# Nanobody mutations against a BrnT family toxin

The target was a BrnT family toxin from Jiella.

Target sequence: MTFDWDEGKRRWLIDDRKIDFEDMKALFDGRPRLSYSYPRDGEDRTVSLGEINGRLFAVVWMWRGTTLWMITARRAWKREERHYLDMVERH

Starting nanobody (VHH), numbered sequentially along the chain: EVQLVESGGGLVQPGGSLRLSCAASGRTISTFSMGWFRQAPGQEREFVALIWQFDDSTDYSDSAKGRFTISRDNAKNTVYLQMNSLKPEDTGVYFCAAFGMGRTPTQYWGQGTQVTVSS

This is the structural model for those sequences.
Amino acid sequence: MTFDWDEGKRRWLIDDRKIDFEDMKALFDGRPRLSYSYPRDGEDRTVSLGEINGRLFAVVWMWRGTTLWMITARRAWKREERHYLDMVERH
Amino acid sequence: EVQLVESGGGLVQPGGSLRLSCAASGRTISTFSMGWFRQAPGQEREFVALIWQFDDSTDYSDSAKGRFTISRDNAKNTVYLQMNSLKPEDTGVYFCAAFGMGRTPTQYWGQGTQVTVSS
């Protein structure tokens, strides 16, 4: 799987949110992931929630050809965390 | 299995305002990210606005930014699109949509409401 992003956005996320797109690739390694998608600008935009190093993140992405293009990322809020845990059994 | 019914469309002059409503039934809108889309004759359906399920953050198309506002009222199970400074190019059928988060994403669509901006 090929990943890409805007390098200026990556630098901003590192500086402002302490999140690196390089680290977000792990969401797509087969670990449990919850997503929704909506059409935008002729292609689907997807939001995925997944756990990396014990913390829950959200990544916004879309396909560009066969490349997964990352748009932005953030840490999940508590409500998202509860929803993720309810959907992915913990027991 | 959520049903969505849009209302509030109509004929309006350029520069006018309309507020669209999307009443949901079957499931609460708090379990979805909600969006508005529009389609003019002979064109593909295009994104207008989205409000995120968990924090009510919003996203808009370039043509909607600064003029349109998406909001929701969980108590009334209703989503709104406030449209200001309307232009003839805003003419089309406006659809409400609900996007469910899951291992397989789900989408539910309303039947649409007509908005016509014409003098």

All structures and binding effects described here are computed predictions, and none were measured.

## Step 1: p.Gly100Ser

The CDR3 mutation p.Gly100Ser was expected to leave affinity about the same. Like glycine, serine only grazed target Ser35 and Tyr36, while binder Trp52 lost its contact with target Glu80. The small side chain seemed to fit without adding anything, and the starting design remained the running best.

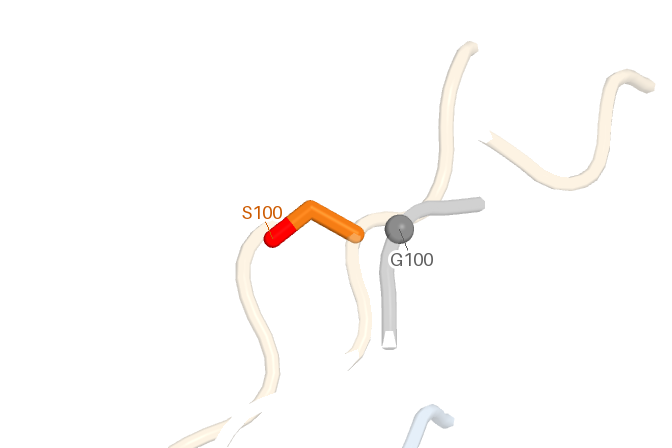
Close-up of p.Gly100Ser, with no target residue near enough to draw; close-ups show the old side chain in gray, the new in orange and target residues in blue. Only one of the repeated predictions is pictured each time, with dashes for its possible hydrogen bonds; the text counts only contacts that most of the models share.

## Step 2: p.Phe54Gly

With p.Phe54Gly in CDR2, predicted affinity hardly moved. Phenylalanine had rested against Arg79, Glu80 and His83 on a target helix, whereas glycine merely brushed target Trp77 and Arg79. Binder Met101 gained target Val47, and binder Trp52 lost target Glu80. The ring apparently contributed little in this setting, but glycine was not kept.

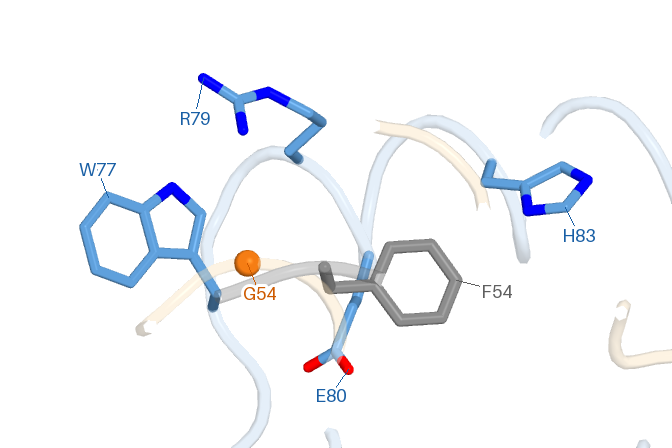
Close-up of p.Phe54Gly with target Trp77, Arg79, Glu80 and His83.

## Step 3: p.Arg103Tyr

The design with p.Arg103Tyr in CDR3 was expected to be a stronger binder. Arginine had only skimmed target Arg33, Leu34 and Val88, but tyrosine settled against Leu34. The ring may have covered that nonpolar side chain better, and removing a positive charge near target Arg33 may also have helped. This became the running best.

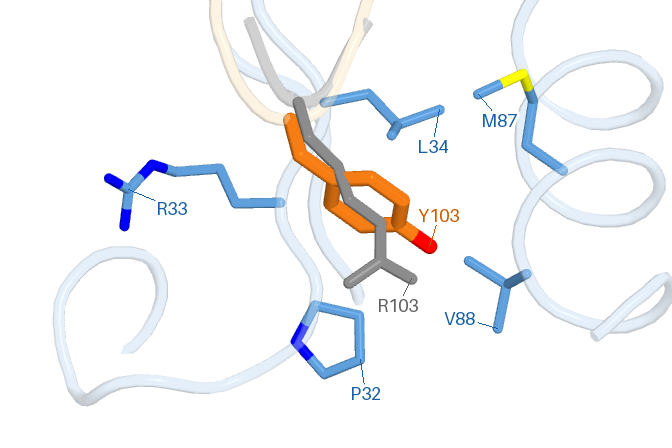
Close-up of p.Arg103Tyr with target Pro32, Arg33, Leu34, Met87 and Val88.

## Step 4: p.Met101Lys

In CDR3, p.Met101Lys was expected to reduce affinity sharply. Methionine had lain against target Leu34, Ser35, Tyr36 and Leu49. The lysine variant could not be placed reliably on the target, so its contacts were unknown. A charge on this largely hydrophobic patch was probably costly, and methionine stayed.

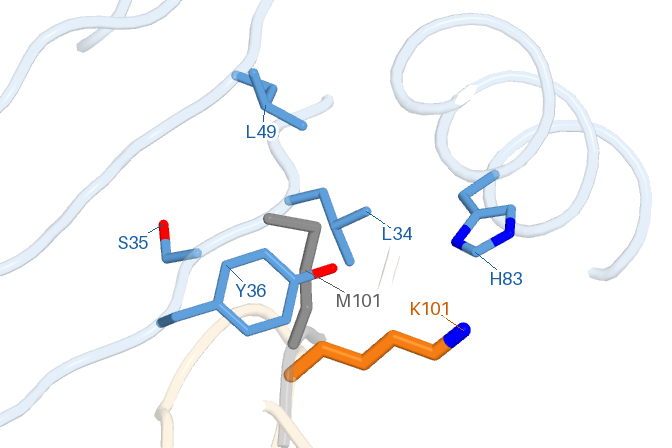
Close-up of p.Met101Lys with target Leu34, Ser35, Tyr36, Leu49 and His83.

## Step 5: p.Gln53Trp

The CDR2 mutation p.Gln53Trp was expected to enhance affinity. Glutamine had made no lasting contact. Tryptophan lay along target Arg79, Glu80 and His83, with a backbone hydrogen bond to Arg79; its broad ring probably suited the histidine and the nonpolar stems of the charged residues.

Binder Phe54 gave up target Arg79 and His83 and reached Arg74. Binder Ser30 gained a backbone hydrogen bond to target Arg79, and binder Ser33 a hydrogen bond to target Tyr36. Trp53 joined Tyr103 in the running best.

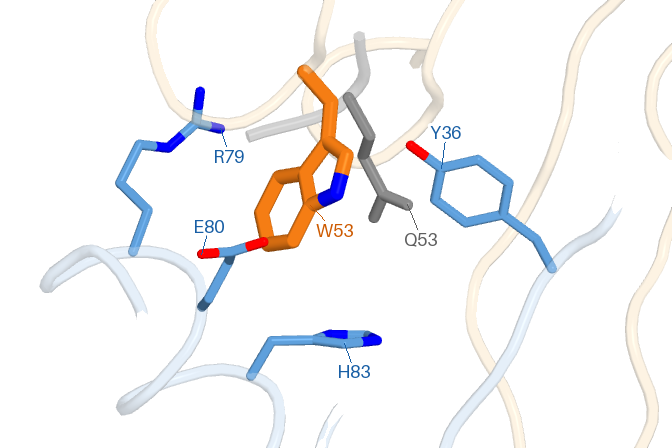
Close-up of p.Gln53Trp with target Tyr36, Arg79, Glu80 and His83.

## Step 6: p.Ser30Gly

No real change in affinity was predicted for p.Ser30Gly in CDR1. Glycine made the same backbone hydrogen bond to target Arg79 as serine had, which suggested that the side chain was dispensable. The running best kept serine.

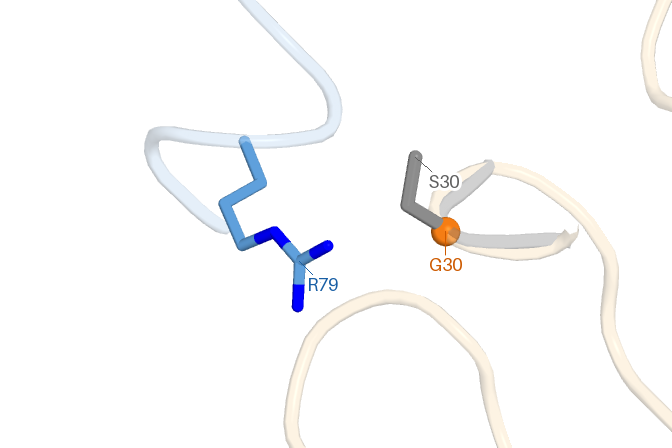
Close-up of p.Ser30Gly with target Arg79.

## Step 7: p.Asp55Gly

A weaker binder was expected from p.Asp55Gly in CDR2. Aspartate had leaned on Trp77 in a target loop, and glycine made no steady contact. Backbone hydrogen bonds also disappeared from binder Ser30 and Trp53 to target Arg79, and from binder Met101 to target His83. Aspartate may have helped hold CDR2 in shape, and it was retained.

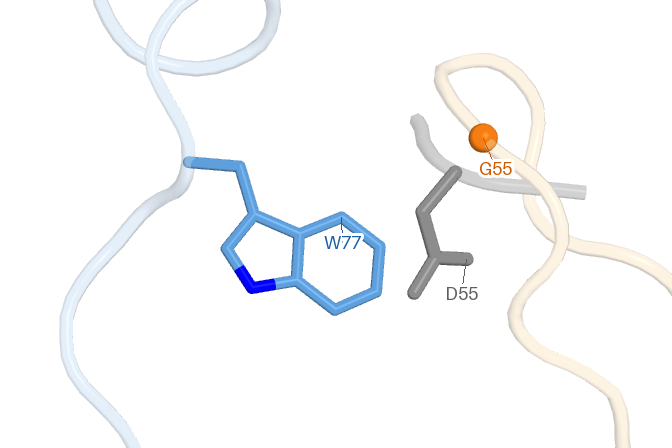
Close-up of p.Asp55Gly with target Trp77.

## Step 8: p.Ser33Trp

Placing p.Ser33Trp in CDR1 was expected to reduce affinity. Serine had touched target Tyr36 and hydrogen-bonded to it. Tryptophan lost that bond but spread over target Tyr36, Tyr38 and Val47, and binder Pro105 gained target Ser37. However, binder Trp52 lost target Tyr38 and Val47, and binder Ser30 its bond to target Arg79. The new ring seemed to displace a useful neighbor, and it was dropped.

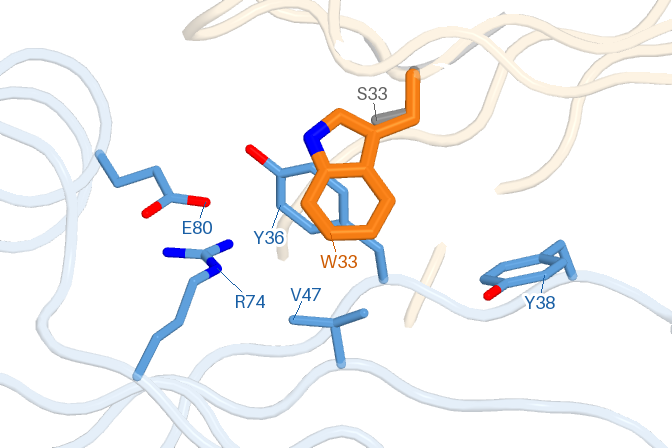
Close-up of p.Ser33Trp with target Tyr36, Tyr38, Val47, Arg74 and Glu80.

## Step 9: p.Phe54Trp

The p.Phe54Trp variant in CDR2 was expected to be a weaker binder. Phenylalanine had touched target Arg74, Trp77 and Glu80; tryptophan traded Arg74 for Tyr36. Binder Ser33 lost its hold on that tyrosine, and binder Ser30 its bond to target Arg79. Since glycine had been tolerated here earlier, excess bulk beside binder Trp53 was a plausible cause. Phenylalanine stayed.

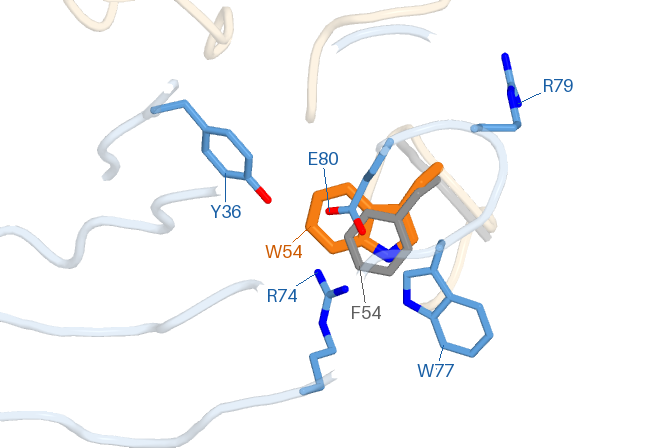
Close-up of p.Phe54Trp with target Tyr36, Arg74, Trp77, Arg79 and Glu80.

## Step 10: p.Asp55Tyr

Lower affinity was expected with p.Asp55Tyr in CDR2. Tyrosine preserved the contact with target Trp77, yet the same backbone hydrogen bonds to target Arg79 and His83 vanished as with glycine. Touching Trp77 was thus apparently not enough, and aspartate's charge or its influence on loop shape may have mattered more. The mutation was not kept.

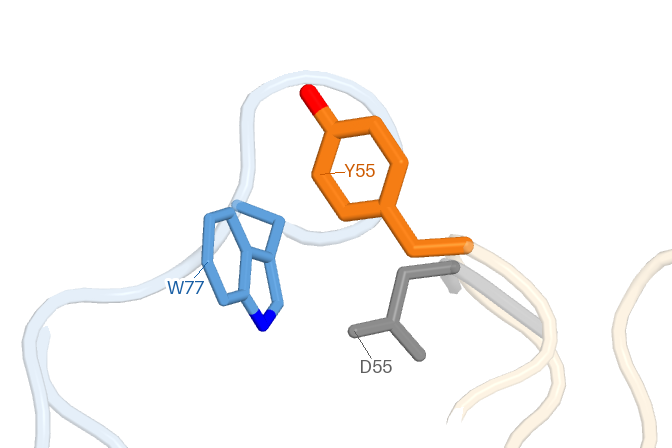
Close-up of p.Asp55Tyr with target Trp77.

## Step 11: p.Tyr103Thr

The CDR3 mutation p.Tyr103Thr was expected to give a weaker binder. Tyrosine had rested on target Leu34 and His91, while threonine scarcely reached Arg33 and Leu34. Binder Thr31 gained target His83, but binder Asp55 lost target Trp77, binder Phe99 lost target Tyr36, and binder Met101 lost its backbone bond to His83. Losing the ring may have loosened this particular arrangement, and tyrosine remained.

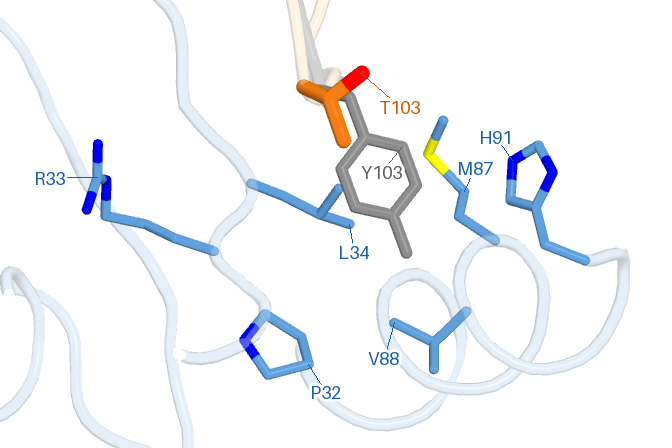
Close-up of p.Tyr103Thr with target Pro32, Arg33, Leu34, Met87, Val88 and His91.

## Step 12: p.Asp59Glu

Although chemically conservative, p.Asp59Glu in CDR2 was expected to reduce affinity. Both acids formed a salt bridge with target Arg40, but with glutamate, binder Ser33 and Phe99 lost target Tyr36. The longer side chain may have preserved the bridge by nudging the binder out of position. Aspartate was retained.

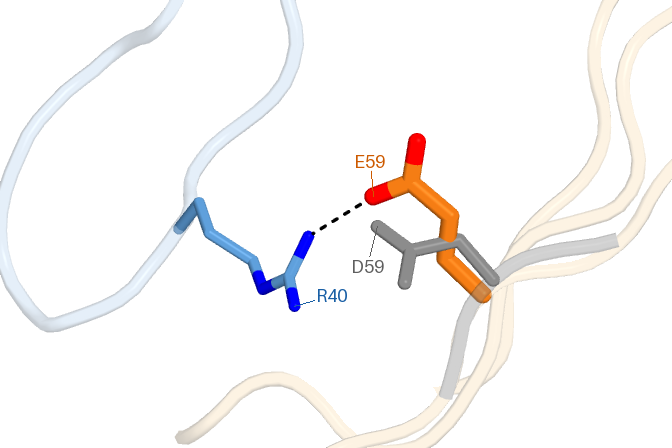
Close-up of p.Asp59Glu with target Arg40.

## Step 13: p.Phe99Tyr

With p.Phe99Tyr in CDR3, the design was expected to be a stronger binder. Phenylalanine had covered Tyr36, Tyr38 and Pro39 on a target strand; tyrosine covered Ser37, Tyr38 and Pro39. Binder framework residue Phe47 and CDR2 residue Leu50 gained target Pro39, and binder Thr31 gained target His83. Binder Ser30 and Ser33 lost their holds on target Arg79 and Tyr36, respectively.

The hydroxyl had no identified hydrogen bond, so the benefit may have come from a closer fit around target Pro39. Tyr99 entered the running best.

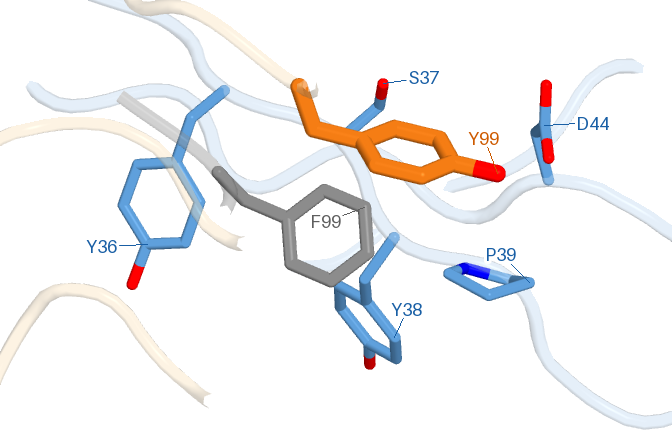
Close-up of p.Phe99Tyr with target Tyr36, Ser37, Tyr38, Pro39 and Asp44.

## Step 14: p.Trp52Asn

In CDR2, p.Trp52Asn was expected to reduce affinity. Tryptophan had sat against target Tyr38, whereas asparagine found no stable partner. The small polar side chain probably could not replace the contact between aromatic rings, and tryptophan stayed.

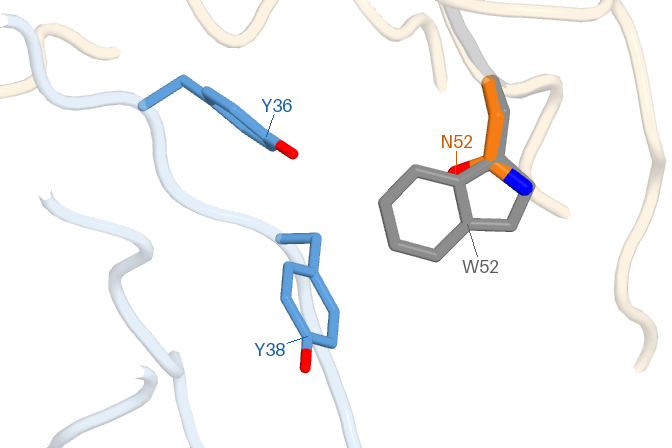
Close-up of p.Trp52Asn with target Tyr36 and Tyr38.

## Step 15: p.Tyr103Asp

The p.Tyr103Asp variant in CDR3 was expected to bind about as well as the running best. Tyrosine by now lay against target Arg33, and aspartate only grazed Arg33 and Ser35. A negative charge near target Arg31 and Arg33 might have offset the missing ring, as threonine could not, although no salt bridge appeared and the two were tried in different backgrounds. Tyrosine was carried forward.

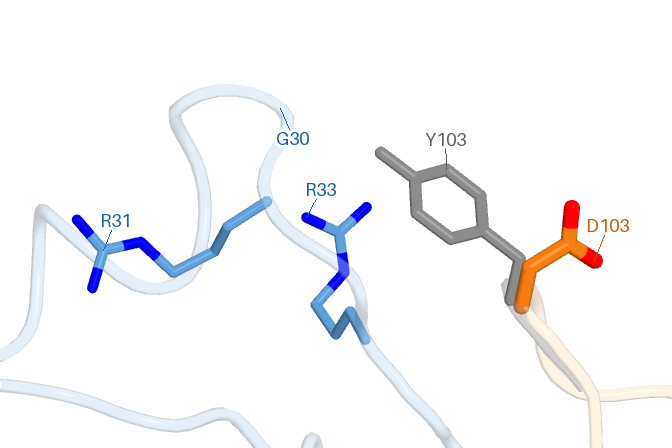
Close-up of p.Tyr103Asp with target Gly30, Arg31 and Arg33.

## Step 16: p.Gly102Ser

A weaker binder was expected from p.Gly102Ser in CDR3. The main-chain hydrogen bond with target Ser35 survived, and binder Tyr103 gained hydrogen bonds to target His91 and the backbone of Met87. Binder Pro105, however, came away from target Tyr36 and Ser37. Glycine may have allowed a loop shape that kept the proline on the strand, and it was retained.

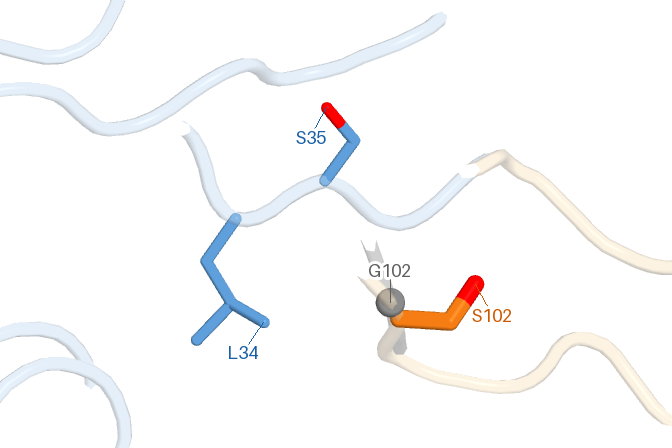
Close-up of p.Gly102Ser with target Leu34 and Ser35.

## Step 17: p.Leu50Tyr

The CDR2 mutation p.Leu50Tyr was expected to reduce affinity greatly. Leucine had touched target Pro39; tyrosine touched both Tyr38 and Pro39, and binder Phe54 gained target Arg79. These contacts did not explain the drop, though crowding near binder Phe47 and Tyr99 was possible. Leucine stayed.

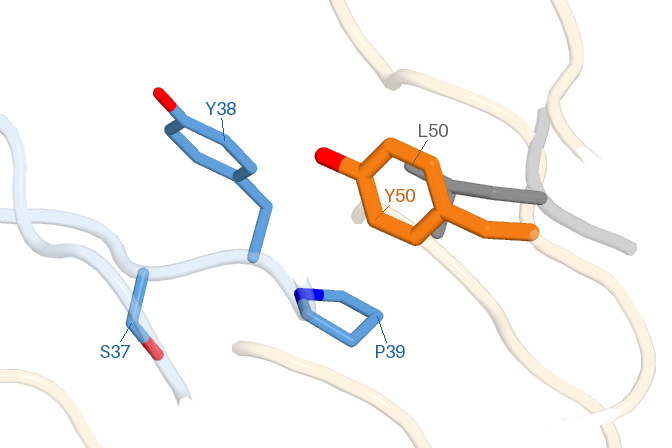
Close-up of p.Leu50Tyr with target Ser37, Tyr38 and Pro39.

## Step 18: p.Gly100Met

With p.Gly100Met in CDR3, the design was expected to be a much weaker binder. Methionine, like glycine, made only glancing contact with target Ser35 and Tyr36. Binder Tyr103 gained target His91, but binder Pro105 lost target Ser37 and Thr46. Given that serine had been tolerated, the longer side chain probably distorted the loop. Glycine was kept.

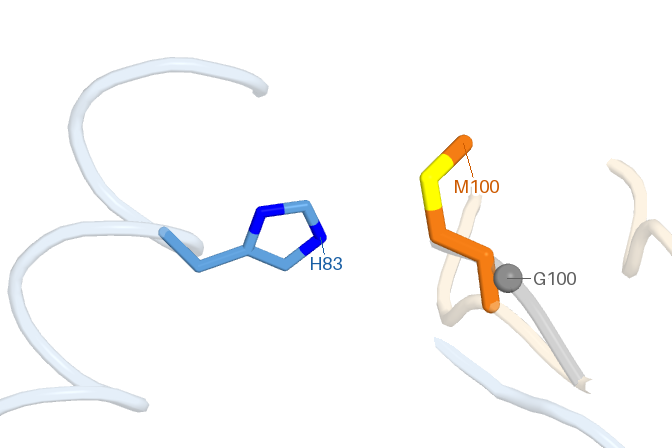
Close-up of p.Gly100Met with target His83, the old binder laid onto the new pose.

## Final design: p.Gln53Trp + p.Phe99Tyr + p.Arg103Tyr

The best design overall came from step 13. It was expected to be a much stronger binder than the starting nanobody, and its interface was modelled with confidence.

Final sequence: EVQLVESGGGLVQPGGSLRLSCAASGRTISTFSMGWFRQAPGQEREFVALIWWFDDSTDYSDSAKGRFTISRDNAKNTVYLQMNSLKPEDTGVYFCAAYGMGYTPTQYWGQGTQVTVSS

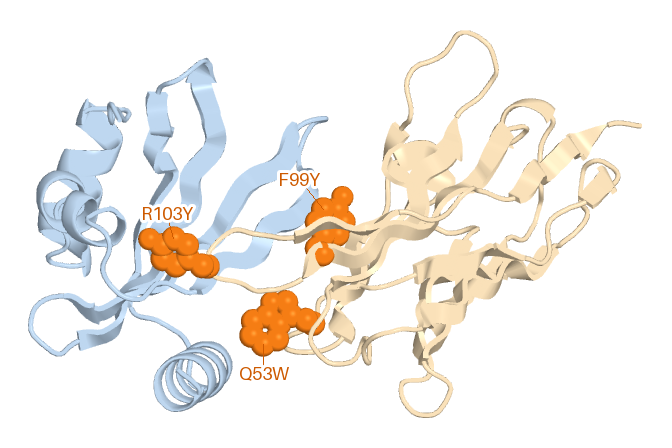
The final complex, with the target in pale blue, the binder in pale orange and the side chains that differ from the start as orange spheres.

## What the predictions favored against this target

The predictions favored close cover of the target strand from Leu34 to Pro39. Binder Phe37, Phe47, Leu50 and Tyr99 gathered around target Pro39, and binder Trp52 met target Tyr38. Tyrosine was preferred to phenylalanine at binder position 99, leucine to tyrosine at 50, and a large aromatic to asparagine at 52.

Within CDR3, they favored a small residue at 100, hydrophobic methionine at 101 against target Leu34 and His83, and glycine at 102, pairing with the backbone of target Ser35. Binder Pro105 lay along the strand, and binder Gln107 hydrogen-bonded to target Asp44. At binder position 103, near target Arg33, tyrosine did better than arginine or threonine, and aspartate roughly matched it.

For the target helix bearing Arg79, Glu80 and His83, they favored tryptophan at binder position 53. Aspartate was preferred at binder positions 55 and 59, although neither made a steady contact in the final model.

The changes to avoid were a positive charge at binder position 101, any side chain at 102 (serine already lowered predicted affinity), and large replacements at 33, 50, 54 or 100, even where they added contacts.